# Side-chain preferences of an antibody against a clostridial FeoA domain

A lysine on one strand of the FeoA domain from Clostridia stood out in the target site, being met by both chains of the starting antibody Fv. Around it lay hydrophobic strand residues and a helical face.

Target sequence: MPLNLADINTPYHIQKICGPEDQRHYLESLGLVENAVICILSSFFGYYVIRIKESKIGISKELAKMIIVSD

Starting antibody: VH: QVQLVQSGAEVKKPGASVKVSCKGSGYAGTQYDAHWVRQAPGQRLEWIGEIDTDDDFTKYNQKFKGRVTLTVDISASTAYMELSSLRSEDTAVYYCARGNEEYADVALDIWGQGTLVTVSS VL: DVVMTQSPLSLPVTPGEPASISCRSSQSPPNGIIIILLNWYLQKPGQSPQLLIYGDSYRLSGVPDRFSGSGSGTDFTLKISRVEAEDVGVYYCMQFSLDLFTFGQGTKVEIK

Co-folded model of the target and the binder:
């Protein structure tokens, strides 16, 4: 399911990232790769703060729709 | 009701180390990221680093890498910041602050009173 | 190498008048991929900093509604609709992005 449908404070595994290649490459350089654990920590207007490994990253809710996760 | 109480002022010589304590009290539910921020006289606030009180994971501002160590004593509800190889430019007020979990620990909603560290020859 | 730039650095105001403080990040996230989160703090004379605004525009509980935050991308603004004497002090923006916290220079608000 797209990450924007995921529960807050619940870990999921990344299945794939959709979208343009340069965007995917940049996200992969930050650790957003297949089978990585991702968790939404907080929801703000228009964006999430997510945790990937030990890092916290702000991403738009639109970008979150392109990150496909599973339990 | 949640309070962060810091240790008293310190006077140090160049090359020495200082260890500042920050004791949390008040409200139950004491898990938080402990942050450290300093302010040199007439200067801006400067983030030093953070420690997760749950797993002791630390993140440091690269400016302080190799000189700062953050630790936590959970049984005492106390966070510590140790800064080594002190220089005169390290003279500042050192604050601890709480990262609020509701805001993903990226907002510092409770601050200690500050600890003046003076480094002089 | 992120720099946060506040403007103005000094802001003398007459009580009852509005005030506006801007904050700009030197960070240029590629194609808007990474969001900059901005908080606003007030340091009153002789006191520790206190949080006013988090997540760009959210007021902390107990902060008067005369304070409002706005902005996005790299440009952010704090507005005080009617400055009161208790509002004097130094206002700091703080950016969070990619595990790094960076403060602006501060804006000293004082009664003229």
């Amino acid at each position: 399911m797209p990450l924007n449908l995921a529960d807050i404070n619940t870990p999921y595994h990344i299945q794939k990232i959709c979208g343009p290649e340069d965007q995917r490459h940049y996200l992969e350089s930050l650790g957003l790769v297949e089978n990585a654990v991702i968790c939404i920590l907080s929801s703000f207007f228009g964006y999430y703060v997510i945790r990937i490994k030990e890092s916290k990253i702000g991403i738009s809710k639109e970008l979150a729709k392109m990150i496909i996760v599973s339990d | 009701q949640v309070q962060l109480v810091q240790s008293g002022a310190e006077v140090k010589k160049p090359g020495a180390s200082v260890k500042v304590s920050c004791k949390g009290s008040g409200y139950a539910g004491t898990q938080y990221d402990a942050h450290w921020v300093r302010q040199a006289p007439g200067q801006r606030l400067e983030w030093i680093g953070e420690i997760d009180t749950d797993d002791d994971f630390t993140k440091y501002n690269q400016k302080f890498k190799g000189r700062v160590t953050l630790t936590v004593d959970i049984s005492a509800s106390t966070a510590y910041m140790e800064l080594s190889s002190l220089r005169s430019e390290d003279t500042a007020v050192y604050y601890c602050a709480r990262g609020n979990e509701e805001y993903a620990d990226v907002a510092l909603d409770i601050w200690g009173q500050g600890t003046l560290v003076t480094v002089s020859s | 190498d992120v720099v946060m730039t506040q403007s103005p650095l000094s802001l003398p105001v007459t009580p009852g008048e509005p005030a506006s403080i801007s904050c700009r990040s030197s960070q240029s996230p590629p194609n808007g991929i990474i969001i900059i989160l901005l908080n606003w703090y007030l340091q009153k004379p002789g006191q520790s900093p206190q949080l006013l605004i988090y997540g760009d525009s959210y007021r902390l509980s107990g902060v008067p509604d005369r304070f409002s935050g706005s902005g996005s991308g790299t440009d952010f603004t704090l507005k005080i609709s009617r400055v009161e004497a208790e509002d004097v002090g130094v206002y700091y923006c703080m950016q969070f992005s990619l595990d790094l916290f960076t403060f602006g220079q501060g804006t000293k608000v004082e009664i003229k």

All structures and binding effects described here came from computation, not experiment. Numbering is sequential along each chain; antibody residues are labelled heavy or light, and unlabelled residues, such as that lysine, K56, belong to the target. Each design was made from, and compared with, the best so far, called the parent.

## 1. Light L37R

Light L37, in CDR-L1, rested against F44, Y47 and V49. With arginine installed, the antibody was predicted to be a far inferior binder. No reliable pose emerged, but this hydrophobic patch probably could not accommodate a long, charged side chain.

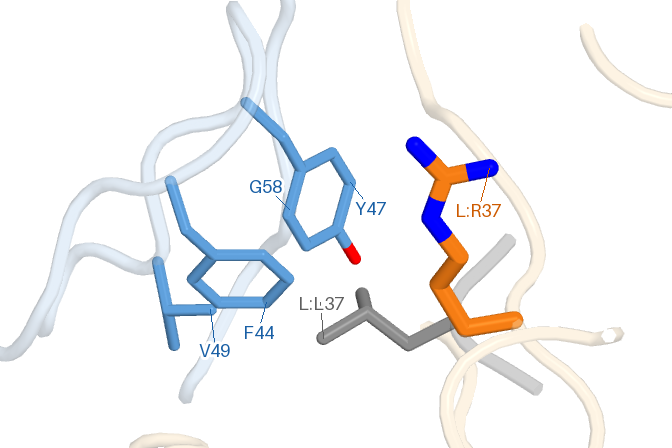
Light L37R beside F44, Y47 and V49, with the old side chain gray, the new one orange and target residues blue. Here and below, any dashes link polar atoms that lie close in one sampled model; a bond that most other predictions lack is treated as absent in the text.

## 2. Heavy F57S+D105P

Heavy F57 (CDR-H2) lay against E54, and heavy D105 (CDR-H3) formed a salt bridge with K56. Judged against the parent, the variant's predicted hold was looser. Serine only grazed E54, proline packed against L41 and K56, and two neighbouring backbone hydrogen bonds disappeared. Proline may have reshaped the loop, although neither mutation was isolated.

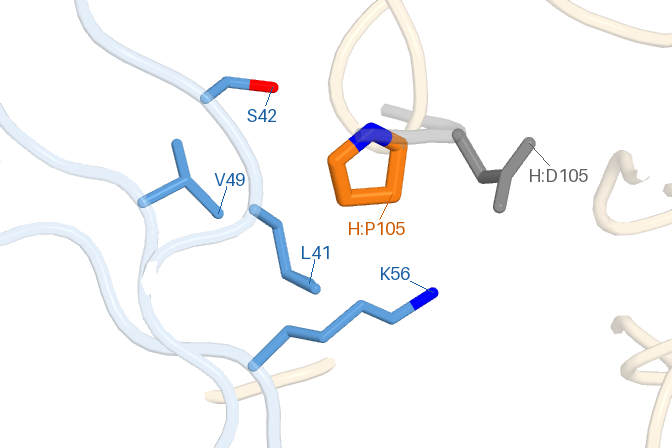
Heavy D105P with L41, S42, V49 and K56.

## 3. Light N31Y+I35V

In CDR-L1, light N31 scarcely reached D22, while light I35 touched Y47, G58, I59 and S60 and paired its backbone with G58. The mutations improved predicted binding, and this design became the parent. Tyrosine covered D22, Q23 and Y26, valine kept the isoleucine's contacts, and light I33 gained a backbone bond with S60. The ring's coverage of the helix was a plausible cause, though valine may have contributed.

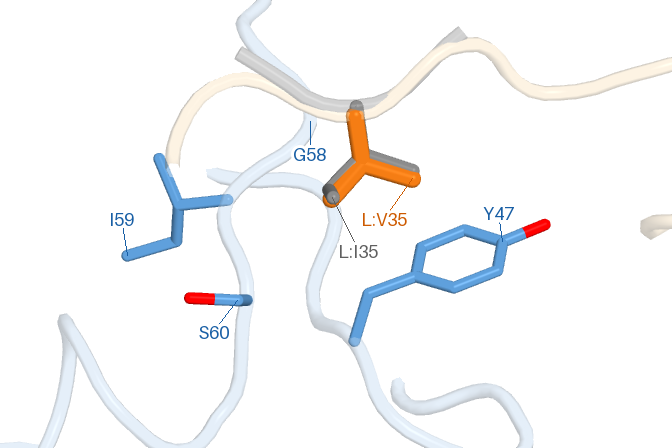
Light I35V with Y47, G58, I59 and S60.

## 4. Light I33L

Light I33 contacted the helical residues Q23, L27 and L63. With leucine in its place, the model gave a superior binder, which was carried forward. Leucine retained those contacts and added a second hydrogen bond from its backbone to S60, while light Y31 gained one to D22. Moving the side-chain branch away from the backbone perhaps let the loop settle better.

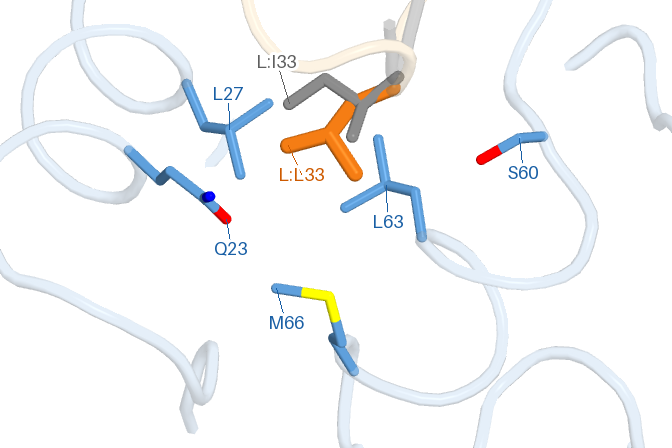
Light I33L with Q23, L27, S60, L63 and M66.

## 5. Light G32E+G55V

Light G32 brushed S60, and the backbone of light G55 (CDR-L2) hydrogen-bonded to Y47. The variant's computed hold was neither firmer nor looser, so the parent stayed. Glutamate remained marginal. Valine packed against F44 and Y47, but light L37 lost F44, suggesting an exchange of contacts with no net gain.

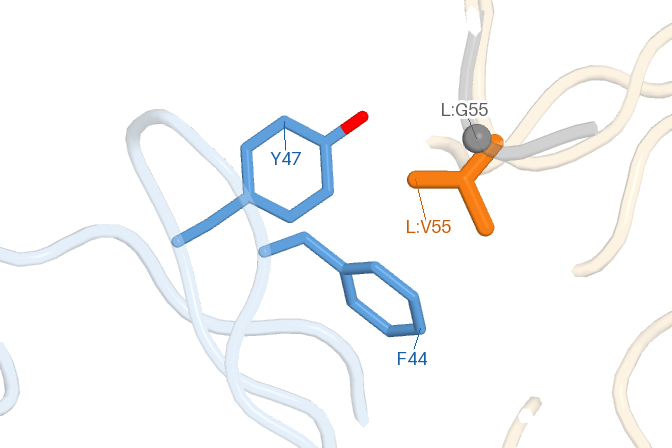
Light G55V with F44 and Y47.

## 6. Heavy F57S + light D99G

Heavy F57 leaned on E54; light D99 (CDR-L3) hydrogen-bonded to S55 and the K56 backbone. The mutations left predicted binding about the same and were not kept. Serine made no lasting contact, while glycine preserved only the main-chain pairing with K56. Neither original side chain therefore seemed essential.

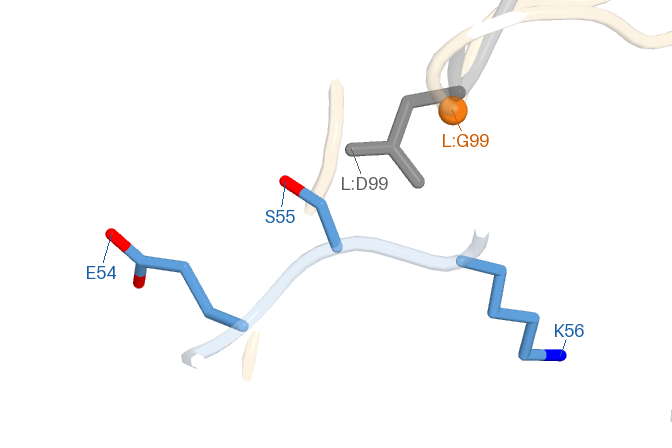
Light D99G with E54, S55 and K56.

## 7. Light Y31R

Light Y31 lay across D22, Q23 and Y26 and hydrogen-bonded to D22. Installing arginine yielded an inferior binder in the prediction. It merely skimmed D22 and Q23 and left Y26. A charge complementary to D22 apparently could not replace the ring's packing.

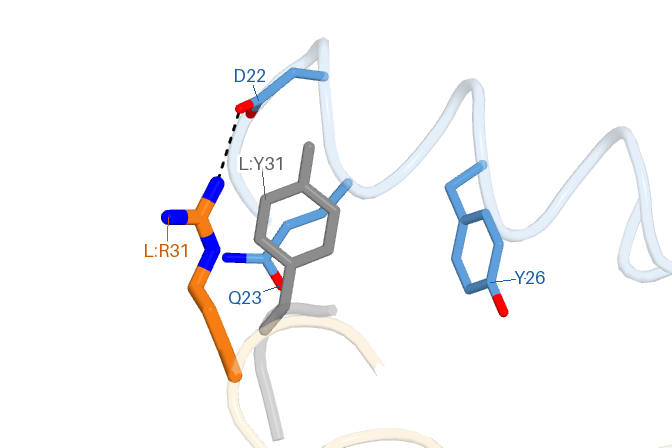
Light Y31R with D22, Q23 and Y26.

## 8. Light Y31H

The same tyrosine, spread over the helix, was next changed to histidine. Relative to the parent, the modelled grip was looser. Histidine still packed against all three residues but lacked the hydrogen bond to D22, which suggested that tyrosine's reach and hydroxyl mattered beyond simply having a ring.

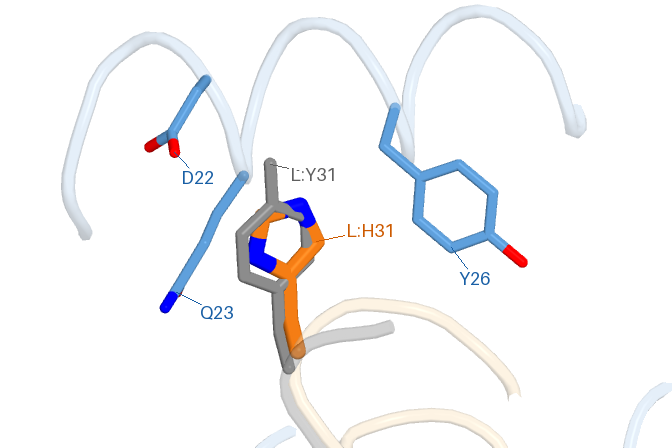
Light Y31H with D22, Q23 and Y26.

## 9. Light I34F+Y58I

Light I34 sat against Y26, L30 and I57; light Y58 (CDR-L2) touched F44 and hydrogen-bonded to the F45 backbone. Together the mutations made predicted binding far worse. Phenylalanine additionally reached L27, I59 and L63, whereas the new isoleucine had no stable contact. Crowding between helix and strand, loss of the tyrosine's anchorage, or both could have been responsible.

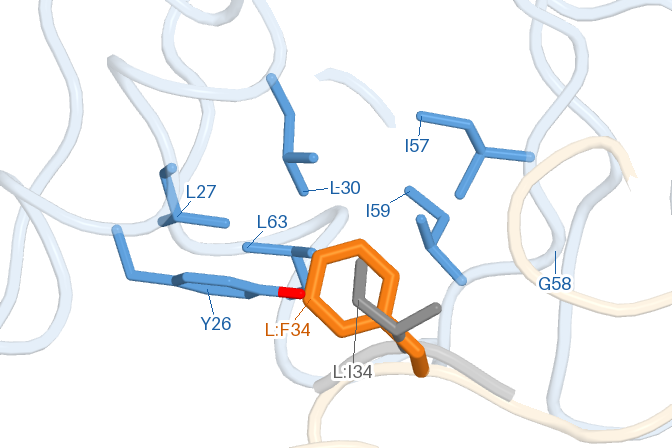
Light I34F with Y26, L27, L30, I57, I59 and L63.

## 10. Light P29D+L37I

Light P29 had no persistent target contact, and light L37 covered F44, Y47 and V49. With both mutations installed, the antibody was predicted to be a superior binder and became the parent. Aspartate packed against Y26 and hydrogen-bonded to it, while isoleucine kept only Y47. The new polar contact may have outweighed the reduced packing, but the two effects were not separated.

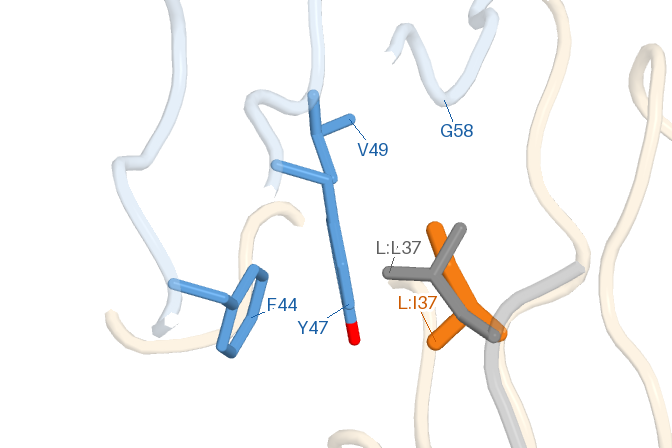
Light L37I with F44, Y47 and V49.

## 11. Heavy Y103G+D105P

In CDR-H3, heavy Y103 grazed F44 and heavy D105 paired with K56. The expected hold matched that of the parent, which was retained. Glycine made no regular contact, and proline took over the packing against L41 and V49 from heavy A104. A new salt bridge between heavy D52 and R51 possibly offset the lost one, although it had not rescued design 2.

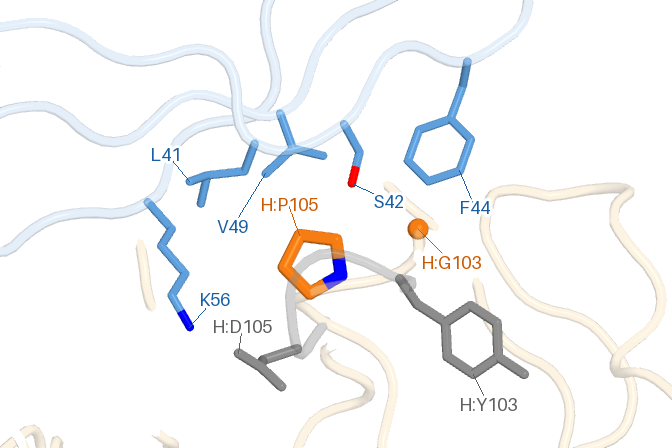
Heavy Y103G+D105P with L41, F44, V49 and K56.

## 12. Heavy F57Y+A104F

Heavy F57 touched E54, while heavy A104 fitted against L41 and V49 and bonded to K56 through its backbone. These mutations weakened computed binding. Tyrosine shifted to R51, and phenylalanine exchanged the alanine's contacts for S42. The ring may have been too large for that space, though the tyrosine's share was unresolved.

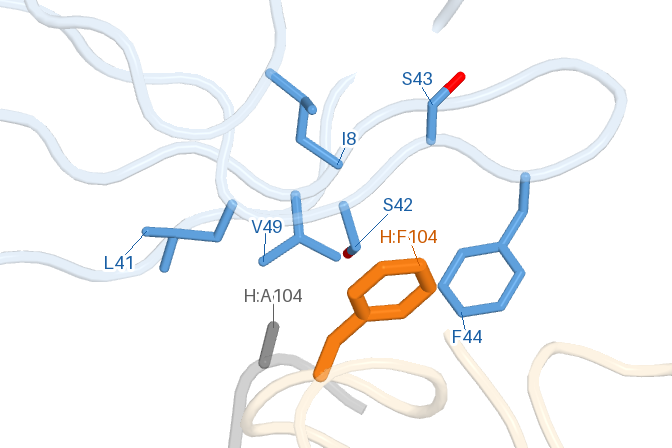
Heavy A104F with L41, S42, F44 and V49.

## 13. Heavy D33Y+F57S

Heavy D33 (CDR-H1) formed a salt bridge with K56, and heavy F57 rested on E54. With both replaced, an inferior binder was predicted. Tyrosine hydrogen-bonded to R51 instead, and serine fell out of contact. Because design 6 had tolerated the serine, suspicion fell on placing a bulky, neutral ring near the lysine.

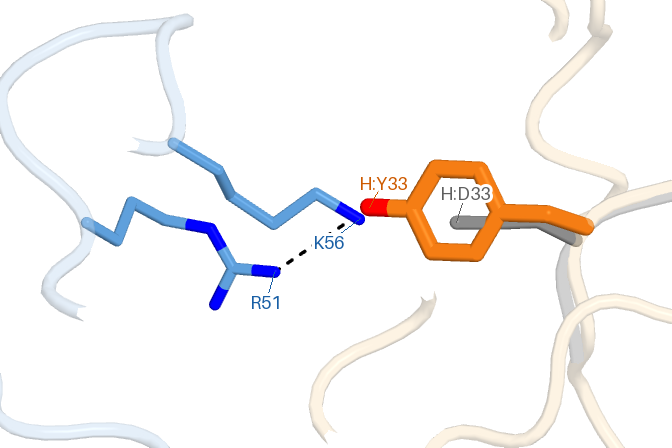
Heavy D33Y with R51 and K56.

## 14. Light L33I

Light L33 packed against L27, L63 and M66 and made two backbone hydrogen bonds with S60. Compared with the parent, the revertant's predicted hold was looser. Isoleucine gained Q23 and Y26 but lost M66 and both bonds. As in design 4, leucine appeared to seat the backbone better.

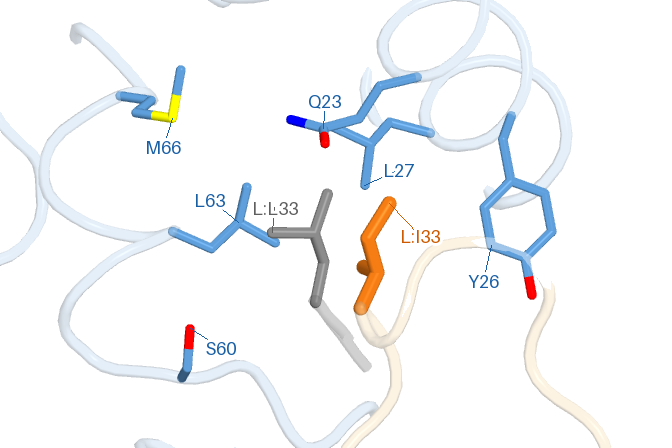
Light L33I with Q23, Y26, L27, S60, L63 and M66.

## 15. Heavy D52I+E101A

Neither heavy D52 (CDR-H2) nor heavy E101 (CDR-H3) consistently touched the target. The mutations made no clear difference to modelled binding and were dropped. Their replacements were equally uninvolved. The salt bridge from heavy D33 to K56 also vanished, suggesting that its loss alone did not explain design 13.

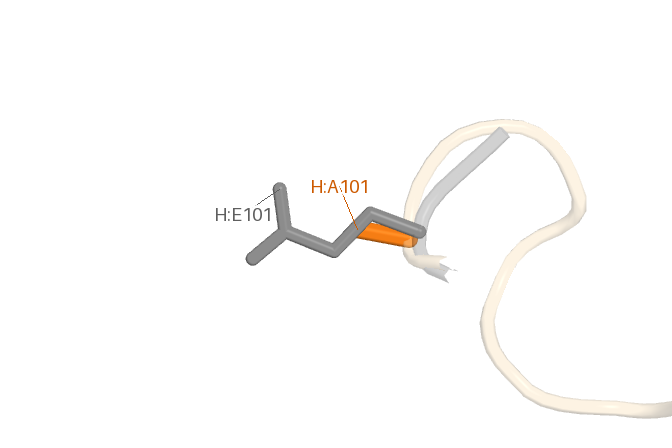
Heavy E101A, with no target residue near enough to be drawn.

## 16. Heavy E101A+Y103G

Heavy E101 lacked a stable partner, and heavy Y103 only brushed F44. With alanine and glycine installed, the antibody was predicted to be an equivalent binder, and the parent stood. Alanine stayed out of contact and glycine skimmed S42 and F44, as would be expected of peripheral positions.

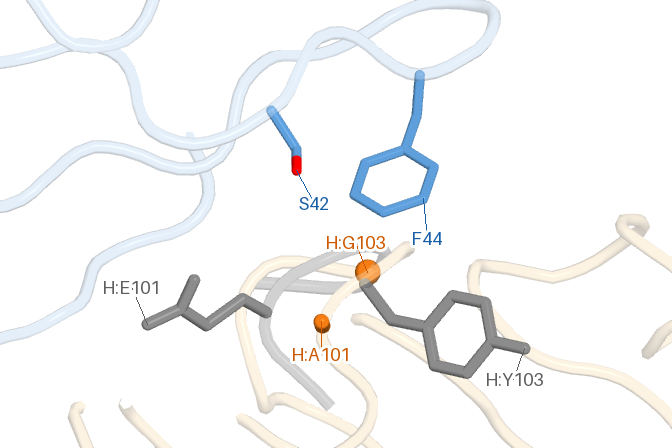
Heavy E101A+Y103G with S42 and F44.

## The resulting interface

Design 10 was the best overall, carrying light P29D+N31Y+I33L+I35V+L37I and an unchanged heavy chain. Its interface was modelled with confidence, and its predicted binding was far better than that of the starting antibody.

Final antibody: VH: QVQLVQSGAEVKKPGASVKVSCKGSGYAGTQYDAHWVRQAPGQRLEWIGEIDTDDDFTKYNQKFKGRVTLTVDISASTAYMELSSLRSEDTAVYYCARGNEEYADVALDIWGQGTLVTVSS VL: DVVMTQSPLSLPVTPGEPASISCRSSQSDPYGLIVIILNWYLQKPGQSPQLLIYGDSYRLSGVPDRFSGSGSGTDFTLKISRVEAEDVGVYYCMQFSLDLFTFGQGTKVEIK

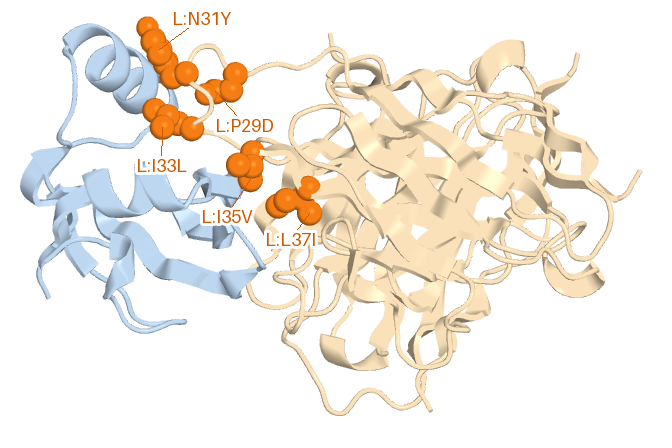
The final complex, with the target pale blue, the antibody pale orange and the side chains that differ from the start as orange spheres.

The predictions favored an interface carried by CDR-L1, spanning the target's helices and pairing its backbone with G58 and S60. The clearest preferences were tyrosine at light 31, reaching D22, and leucine at light 33, against L27, L63 and M66. Aspartate at light 29 and aliphatic residues at light 34, 35 and 37 completed the favored loop, with light Y58 beside F44, although this evidence came mostly from paired mutations.

Around K56, the predictions favored keeping aspartate at heavy 33 and a small residue at heavy 104, while heavy 52, 101 and 103 tolerated change. They disfavored arginine at light 37, arginine or histidine at light 31, isoleucine at light 33, and the combinations that put large rings at light 34, heavy 33 or heavy 104.